# Nanobody variants against ArdA

The target is the antirestriction protein ArdA from Paenibacillus flagellatus.

Target sequence: MVEIKVYISNLAKYNDGELVGDWITLPTDSEILESFIEKILGEDDEYAIHDYEAFFSIYEFDNPYKLNELLQQLKSYDSRLIQSLFYNLSSLEDVLRVLGSGEYSCYYDMESMQDVGL

Starting nanobody, numbered sequentially along the chain: QVQLVESGGGLVQAGGSLRLSCAASGFTSNRLYMAWYRQAPGKEREWVAAILTGIGVIRYADSVKGRFTISRDNAKNTVYLQMNSLKPEDTAVYYCNVKELDPSRRSEDYWGQGTQVTVSA

Here is the predicted structure of the unmutated complex.
């Protein structure tokens, strides 16, 4: 099962020199993610991702809801398969597309082929 | 034991430059929020600049944008503040602030002792 961690910050507070935010593990229930972000924002309306622990790059203005949605769809698959596919595809959307199609037997062999092609 | 040591303060004429350093030791994580604050006599402490080491996000207070540059030497856990085009209004004690961003631990807030910057007209 693939899990990542992101640090979500209140951007208005950060731009005024105050670090207001916290870590959350994804995937999680969408209602939990929404409540978590609402708590960080209070009366403000902008957030950003300011740190992360993941096997792929995450950028400041990436959408944590979209990340959560993609990871929810990936959670039933083996984490080694997901990471192997990501190594070759470099896109979670493409990883999910390949997993959904069932064409990943070729990519499953690529864990072995990484020793050959690089 | 965490320690923060600021240096590089001094007396300078308006329009001049100074470079502050904050040497951090005793941290076990390289996931740090590192910031500079300043406090003039009789005034509240105000934030100046910050850097997050993860994504590398840098932010500046409006009053210093374009004049000050924050940077970090990750190998030495040292943060710098390059201050150019200094104004008398920049006169203050400058403090280094560090927080560890570790998802497995509570964030703790660490402060240096401060370094004086005086800008004469």

All structures and outcomes here are computed predictions, and none has been tested experimentally.

## 1. I51T+L101D

I51T+L101D ranks lower than the starting nanobody, which remains the baseline. The variant cannot be placed reliably on the target. In the baseline, I51 in CDR2 only grazes target Y14, while L101 in CDR3 rests against target Y7 and L19. A charged aspartate is probably a poor partner for that hydrophobic pair, though this variant cannot separate the two mutations.

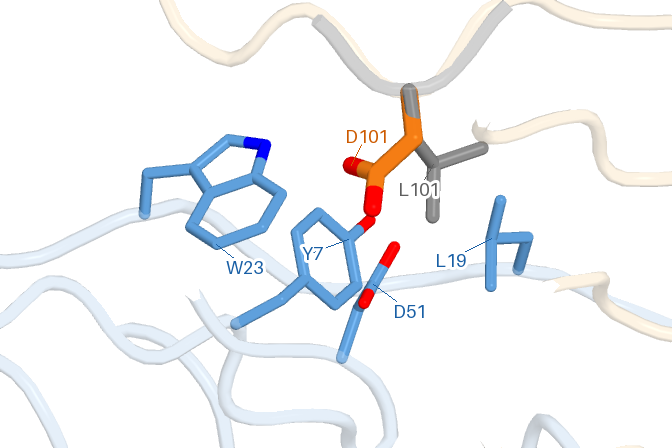
L101D overlaid on the baseline pose near target Y7, L19, W23 and D51, with the old side chain gray, the new one orange and target residues blue. The close-ups each come from a single predicted structure, whose polar contacts are dashed; some don't hold up in repeat predictions, and the text doesn't count them.

## 2. V57I+K99P

V57I+K99P is a predicted loss, with no dependable binding mode. Baseline V57 in CDR2 makes a backbone hydrogen bond to target Y14 and fits against Y14, H50 and E60; K99 in CDR3 hardly reaches target L19. Isoleucine might crowd the valine's site, or proline might distort the base of CDR3.

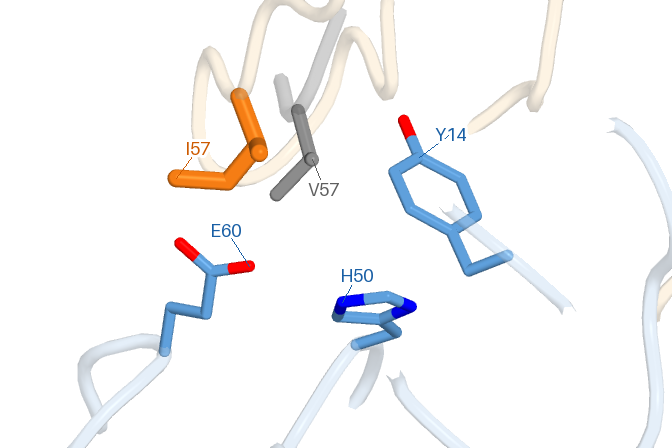
V57I with target Y14, H50 and E60.

## 3. Y33A+P103D

With Y33A+P103D, the nanobody ranks lower and its placement becomes uncertain. Baseline Y33 in CDR1 lies against target Y14 and L19 and hydrogen-bonds to the G17 backbone, none of which alanine is likely to reach. In CDR3, P103D replaces a nonpolar ring resting on target W23 with a charge. Either change could be costly.

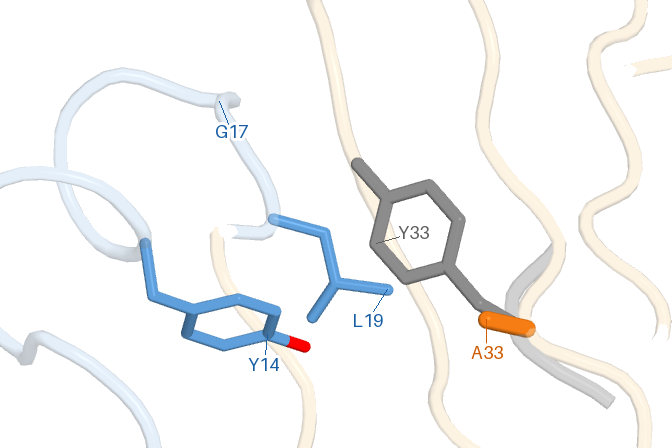
Y33A overlaid on the baseline pose near target Y14, G17 and L19.

## 4. Y33R+R106P

Y33R+R106P ranks about level with the baseline and is not kept. R33 gives up the contact with target Y14 but retains the one with L19 and the hydrogen bond to the G17 backbone. Arginine's long stem and polar tip seem able to do much of tyrosine's job. Position 106 in CDR3 has no lasting target contact with either residue.

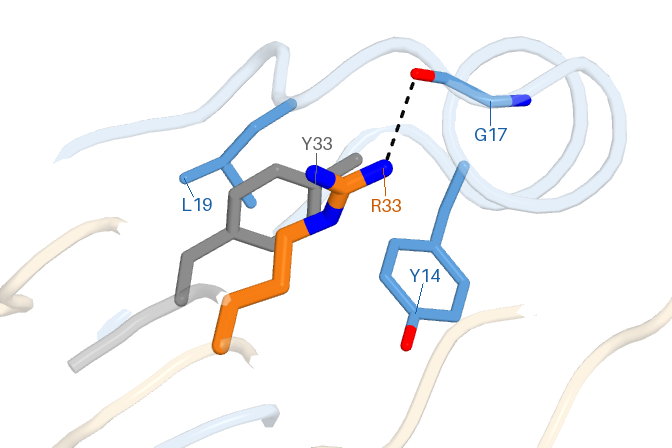
Y33R with target Y14, G17 and L19.

## 5. G54S

G54S brings no appreciable predicted change, so the baseline keeps its glycine. That CDR2 residue only brushes target D51, whereas serine forms a hydrogen bond to it. A new hydrogen bond need not improve a design, perhaps because it merely replaces one to water.

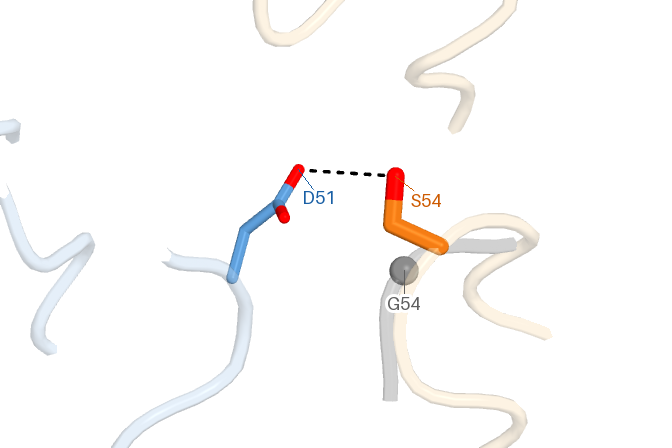
G54S with target D51.

## 6. R59K+P103F

R59K+P103F ranks lower, and no reliable complex emerges. Baseline R59 in CDR2 leans on target Y14, hydrogen-bonds to N15 and forms a salt bridge with E60. Lysine keeps the charge but lacks arginine's broad, flat tip. Phenylalanine at 103 adds bulk beside target W23 and removes proline's restraint on the loop. The loss cannot be assigned to either alone.

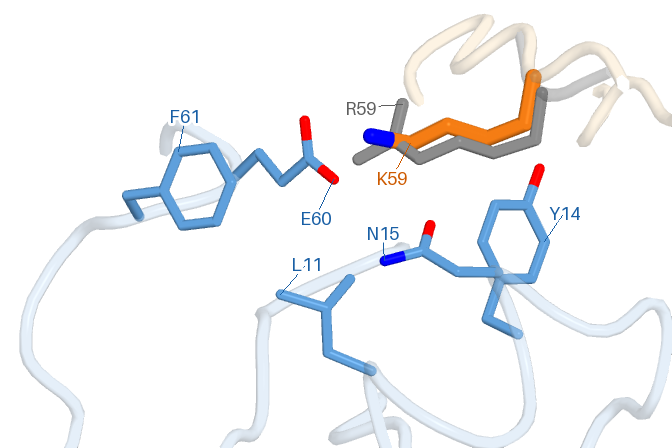
R59K with target L11, Y14, N15 and E60.

## 7. Y33G+D102F

The model predicts a loss for Y33G+D102F and leaves its position on the target unresolved. Glycine removes the whole side chain that meets target Y14, G17 and L19, while D102 in CDR3 had only a marginal contact with target W23. The parallel with Y33A suggests that position 33 needs a substantial side chain, although both mutations come with a second change.

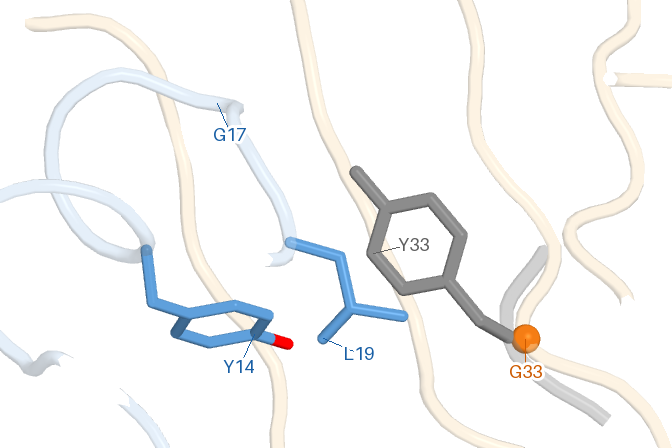
Y33G overlaid on the baseline pose near target Y14, G17 and L19.

## 8. L101D

L101D alone ranks lower, again without a trustworthy pose. This mutation is therefore enough to produce the kind of loss seen in variant 1. Leucine covers target Y7 and L19; aspartate would have to shed water to sit there, with the acidic target D51 nearby. The site appears to need a hydrophobic side chain.

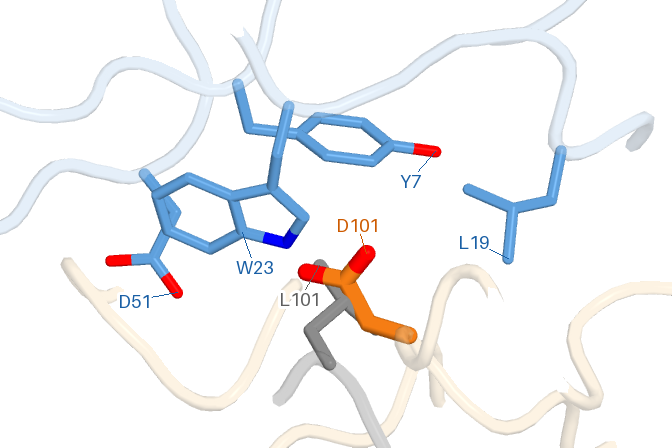
L101D with target Y7, L19, W23 and D51.

## 9. I55S+R59M

I55S+R59M is a predicted loss, with no convincing docked arrangement. Baseline I55 in CDR2 nestles against target I49, H50, D51, Y52 and E60, a surface that the small, polar serine probably cannot cover. Methionine at 59 cannot reproduce the salt bridge to target E60 and is a poor hydrogen-bond partner for N15. Their separate effects are unknown.

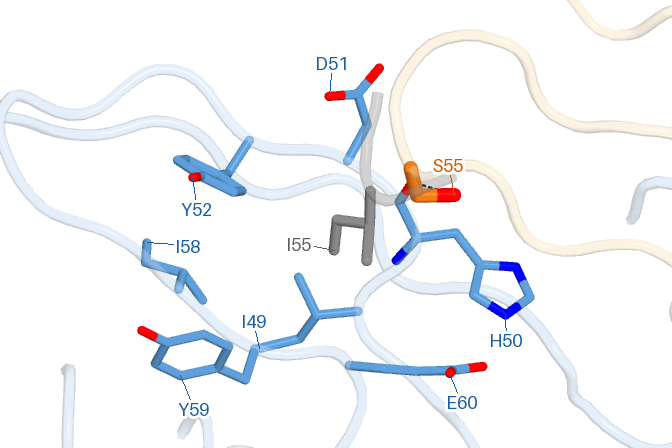
I55S with target I49, H50, D51, Y52 and E60.

## 10. L52Y

L52Y ranks below the baseline, and the model cannot settle on a bound position. The binder's L52, in CDR2, sits against the rings of target Y14 and H50. Tyrosine is longer and more rigid, so a plausible reading is that it does not fit the space leucine occupies.

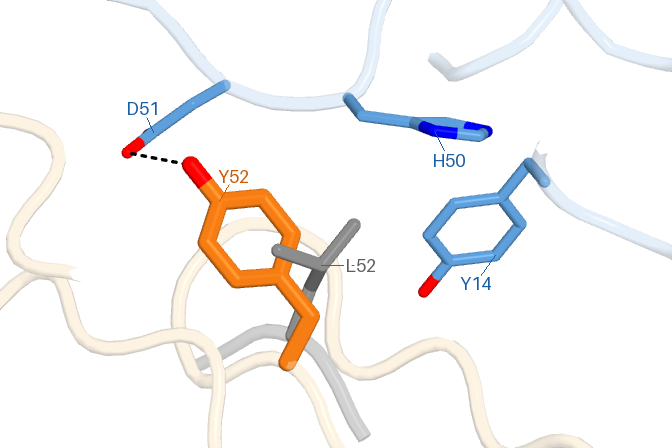
L52Y with target Y14, H50 and D51.

## 11. R31H

R31H gives a large predicted gain and becomes the baseline. In CDR1, R31 formed salt bridges with target D51 and E53 and a hydrogen bond to the backbone of target Y52. H31 instead hydrogen-bonds to D51 and E53 and lies against both, as well as target W23. Elsewhere, binder I55 gains a backbone-to-backbone hydrogen bond with target H50, while framework W47 loses contact with target N15.

The compact ring may let CDR1 and CDR2 settle better against the target's strands. Even beside acidic residues, fit can apparently matter more than a full positive charge.

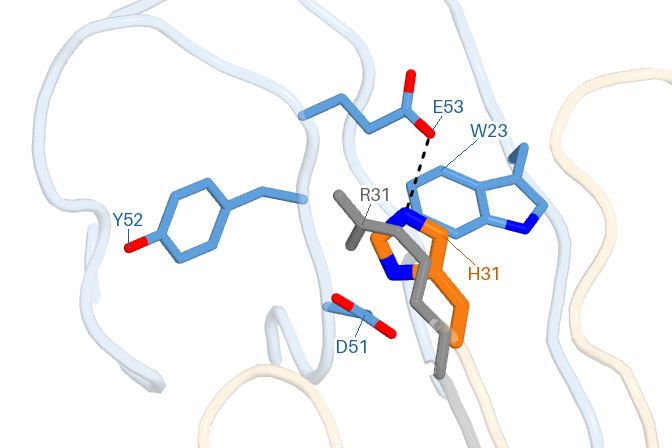
R31H with target W23, D51, Y52 and E53.

## 12. L52I+S107P

L52I+S107P ranks higher, and both mutations are carried forward. I52 keeps the contact with target H50 and trades close packing against Y14 for a backbone hydrogen bond to it. Position 107 in CDR3 has no persistent target contact before or after. Proline could help indirectly by stiffening the loop, but the contacts do not show which mutation is responsible.

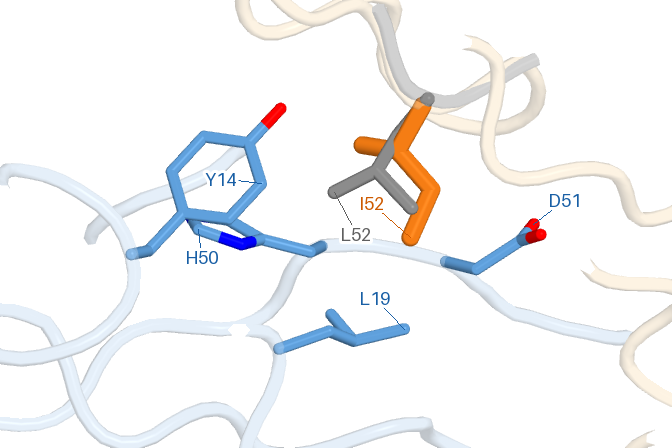
L52I with target Y14, L19, H50 and D51.

## 13. Y33F+T53N

For Y33F+T53N the prediction is a loss, and the baseline stands. F33 meets target Y14 and L19 just as tyrosine does, and in this baseline Y33 already lacks its hydrogen bond to G17. In CDR2, T53 skims target D51, and N53 skims both H50 and D51. These small differences leave the loss unexplained.

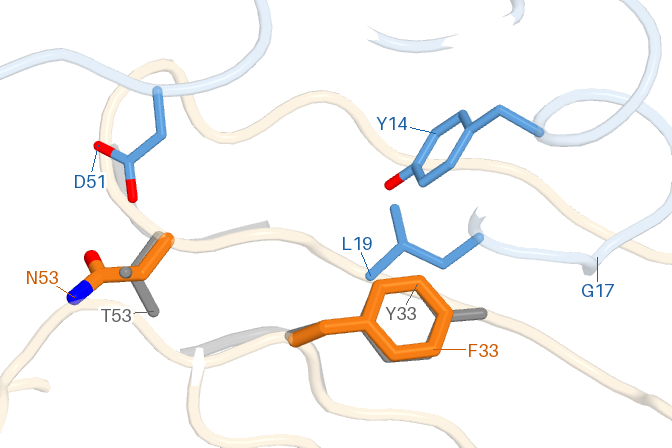
Y33F and T53N with target Y14, G17, L19 and D51.

## 14. I52L+I55M

I52L+I55M produces a predicted gain and becomes the baseline. The restored L52 keeps the backbone hydrogen bond to target Y14 and now lies against Y14 and L19 as well as H50. M55 retains isoleucine's contacts with target I49, H50, Y52, Y59 and E60 and adds D51, though the backbone hydrogen bond to H50 goes. Binder Y33 regains its bond to target G17, A50 meets target Y14, and H31 loses its packing against target E53.

Flexible methionine may follow this uneven surface better, but the credit belongs to the pair. The result also shows that isoleucine at 52 is dispensable.

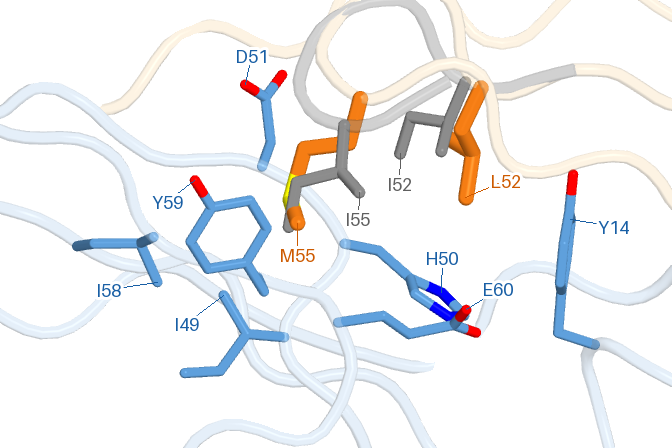
I52L and I55M with target Y14, I49, H50, D51, Y59 and E60.

## 15. Y33I+I58T

Y33I+I58T ranks far lower. I33 only grazes target Y14 and L19 and has no hydroxyl for the G17 backbone. In CDR2, T58 loses isoleucine's faint contact with target Y14. Binder K99 now meets target L19, but L52 loses both L19 and its backbone bond to Y14, and M55 loses target D51. The short, branched side chain at 33 may leave neighboring contacts unsupported, though I58T could also contribute.

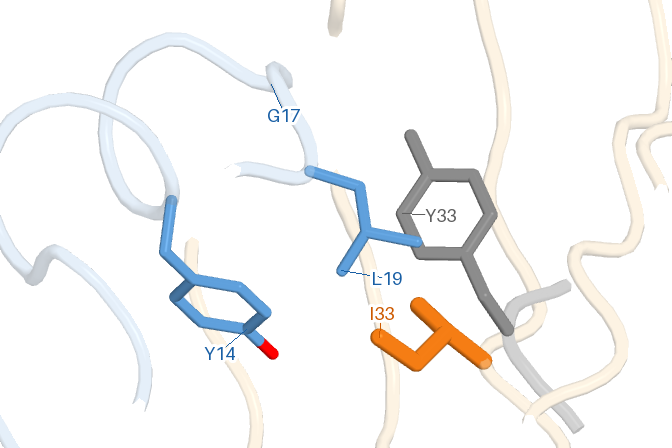
Y33I with target Y14, G17 and L19.

## 16. I58L+K99R

I58L+K99R leaves the ranking essentially unchanged and is not adopted. L58 remains at the fringe of target Y14. R99 goes beyond lysine's slight contact, lying against target L19 and hydrogen-bonding to its backbone, while binder L101 picks up target D51. As with G54S, added contacts bring no evident benefit.

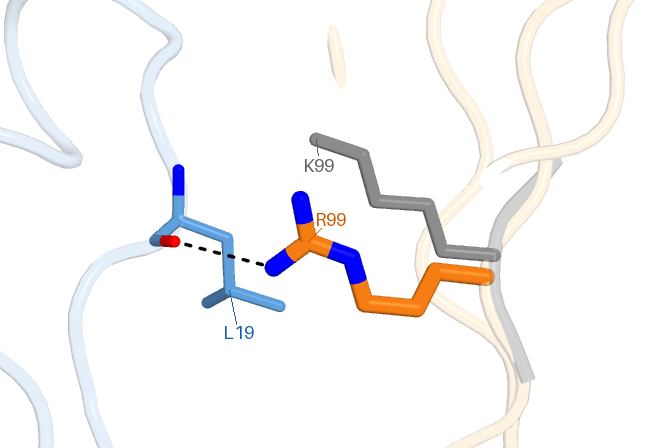
K99R with target L19.

## 17. L52Q+L101F

A predicted loss follows L52Q+L101F. Q52 hydrogen-bonds to target D51 and the H50 backbone, but gives up leucine's packing against Y14, L19 and H50 and its backbone bond to Y14. Binder A50 also loses Y14, while H31 regains target E53. F101 keeps target Y7 and L19, extends to W23 and D51, and makes a backbone hydrogen bond to W23. Lost hydrophobic packing at 52 seems the likelier cause, although phenylalanine is not tested alone.

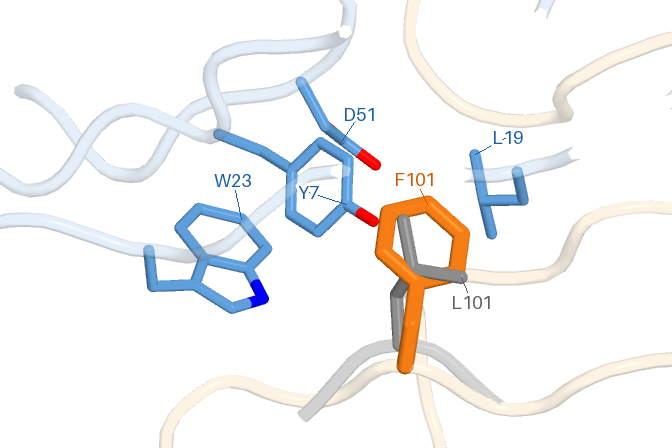
L101F with target Y7, L19, W23 and D51.

## 18. Y33W+I58T

Y33W+I58T is a large predicted loss. W33 covers target Y14, G17 and L19 but lacks tyrosine's hydrogen bond to G17, and T58 stays marginal to Y14. Binder A50 loses target Y14, L52 loses its backbone bond to that residue, and R59 no longer lies against target N15. The larger ring may push CDR2 out of place. However, I58T appears in both large losses, so it could be a common cause.

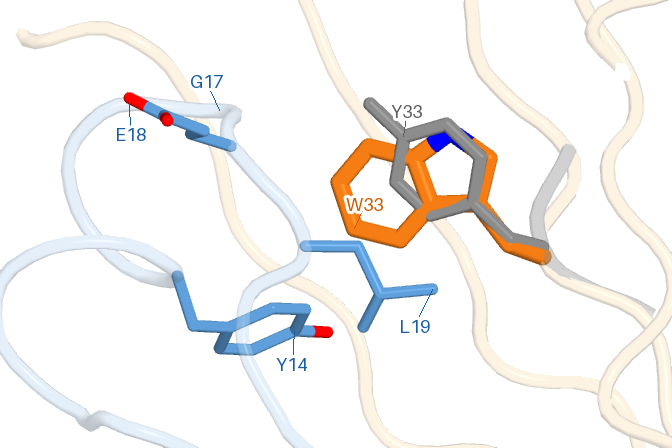
Y33W with target Y14, G17, E18 and L19.

## 19. R59T

R59T ranks about the same as the baseline, which keeps arginine. T59 preserves the contacts with target Y14 and N15, including the N15 hydrogen bond, but has no salt bridge to E60. Binder Y33 loses its bond to target G17, and A50 loses target Y14. In this background the salt bridge appears optional, and the Y33 hydrogen bond is not essential either.

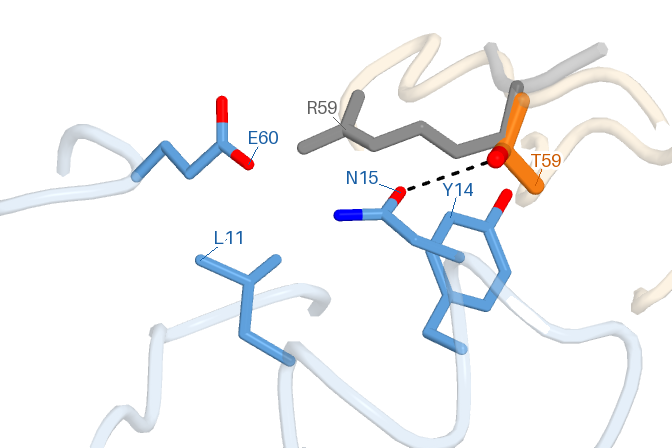
R59T with target L11, Y14, N15 and E60.

## The final design and what the predictions favor

The best design is variant 14, which differs from the start by R31H+I55M+S107P. It ranks far higher than the starting nanobody, and its interface is predicted with confidence.

Final sequence: QVQLVESGGGLVQAGGSLRLSCAASGFTSNHLYMAWYRQAPGKEREWVAAILTGMGVIRYADSVKGRFTISRDNAKNTVYLQMNSLKPEDTAVYYCNVKELDPSRRPEDYWGQGTQVTVSA

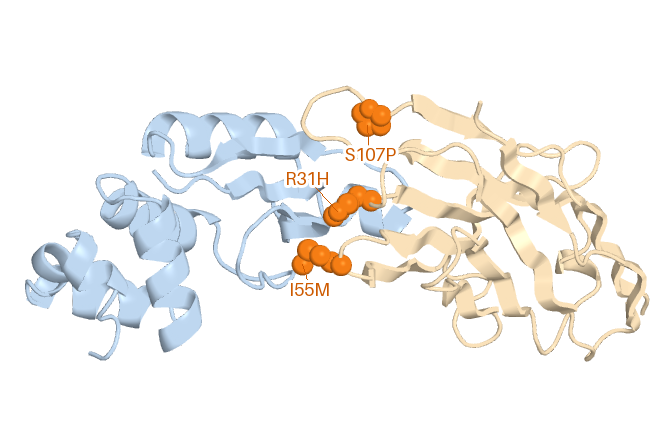
The final complex, with the target pale blue, the binder pale orange and the side chains that differ from the start as orange spheres.

The predictions favor a binder that covers target Y14 and L19 with closely fitted side chains. Position 33 is best kept as tyrosine, which also reaches the G17 backbone, although arginine is tolerated in one pairing. Position 52 suits leucine or isoleucine, and position 101 suits a hydrophobic residue such as leucine over target Y7 and L19. Binder V57 adds a backbone hydrogen bond to Y14, and framework W47 rests on target N15, D16 and G17.

Along the target's strands, histidine at 31, hydrogen-bonded to D51, gives the clearest single improvement. Methionine at 55 spans target I49 to Y52, Y59 and E60, while binder P103 lies against target K5, W23 and E53. At 59, arginine and threonine both serve, each touching Y14 and hydrogen-bonding to N15. Proline at 107 is retained without a demonstrated role of its own.

The clearest changes to avoid are aspartate at 101 and tyrosine at 52. Paired mutations also argue, less firmly, against small, branched or oversized residues at 33, glutamine at 52, serine at 55 and threonine at 58. Extra hydrogen bonds at 54 and 99 bring no predicted gain; overall, the rankings seem to reward fit more than added polar contacts.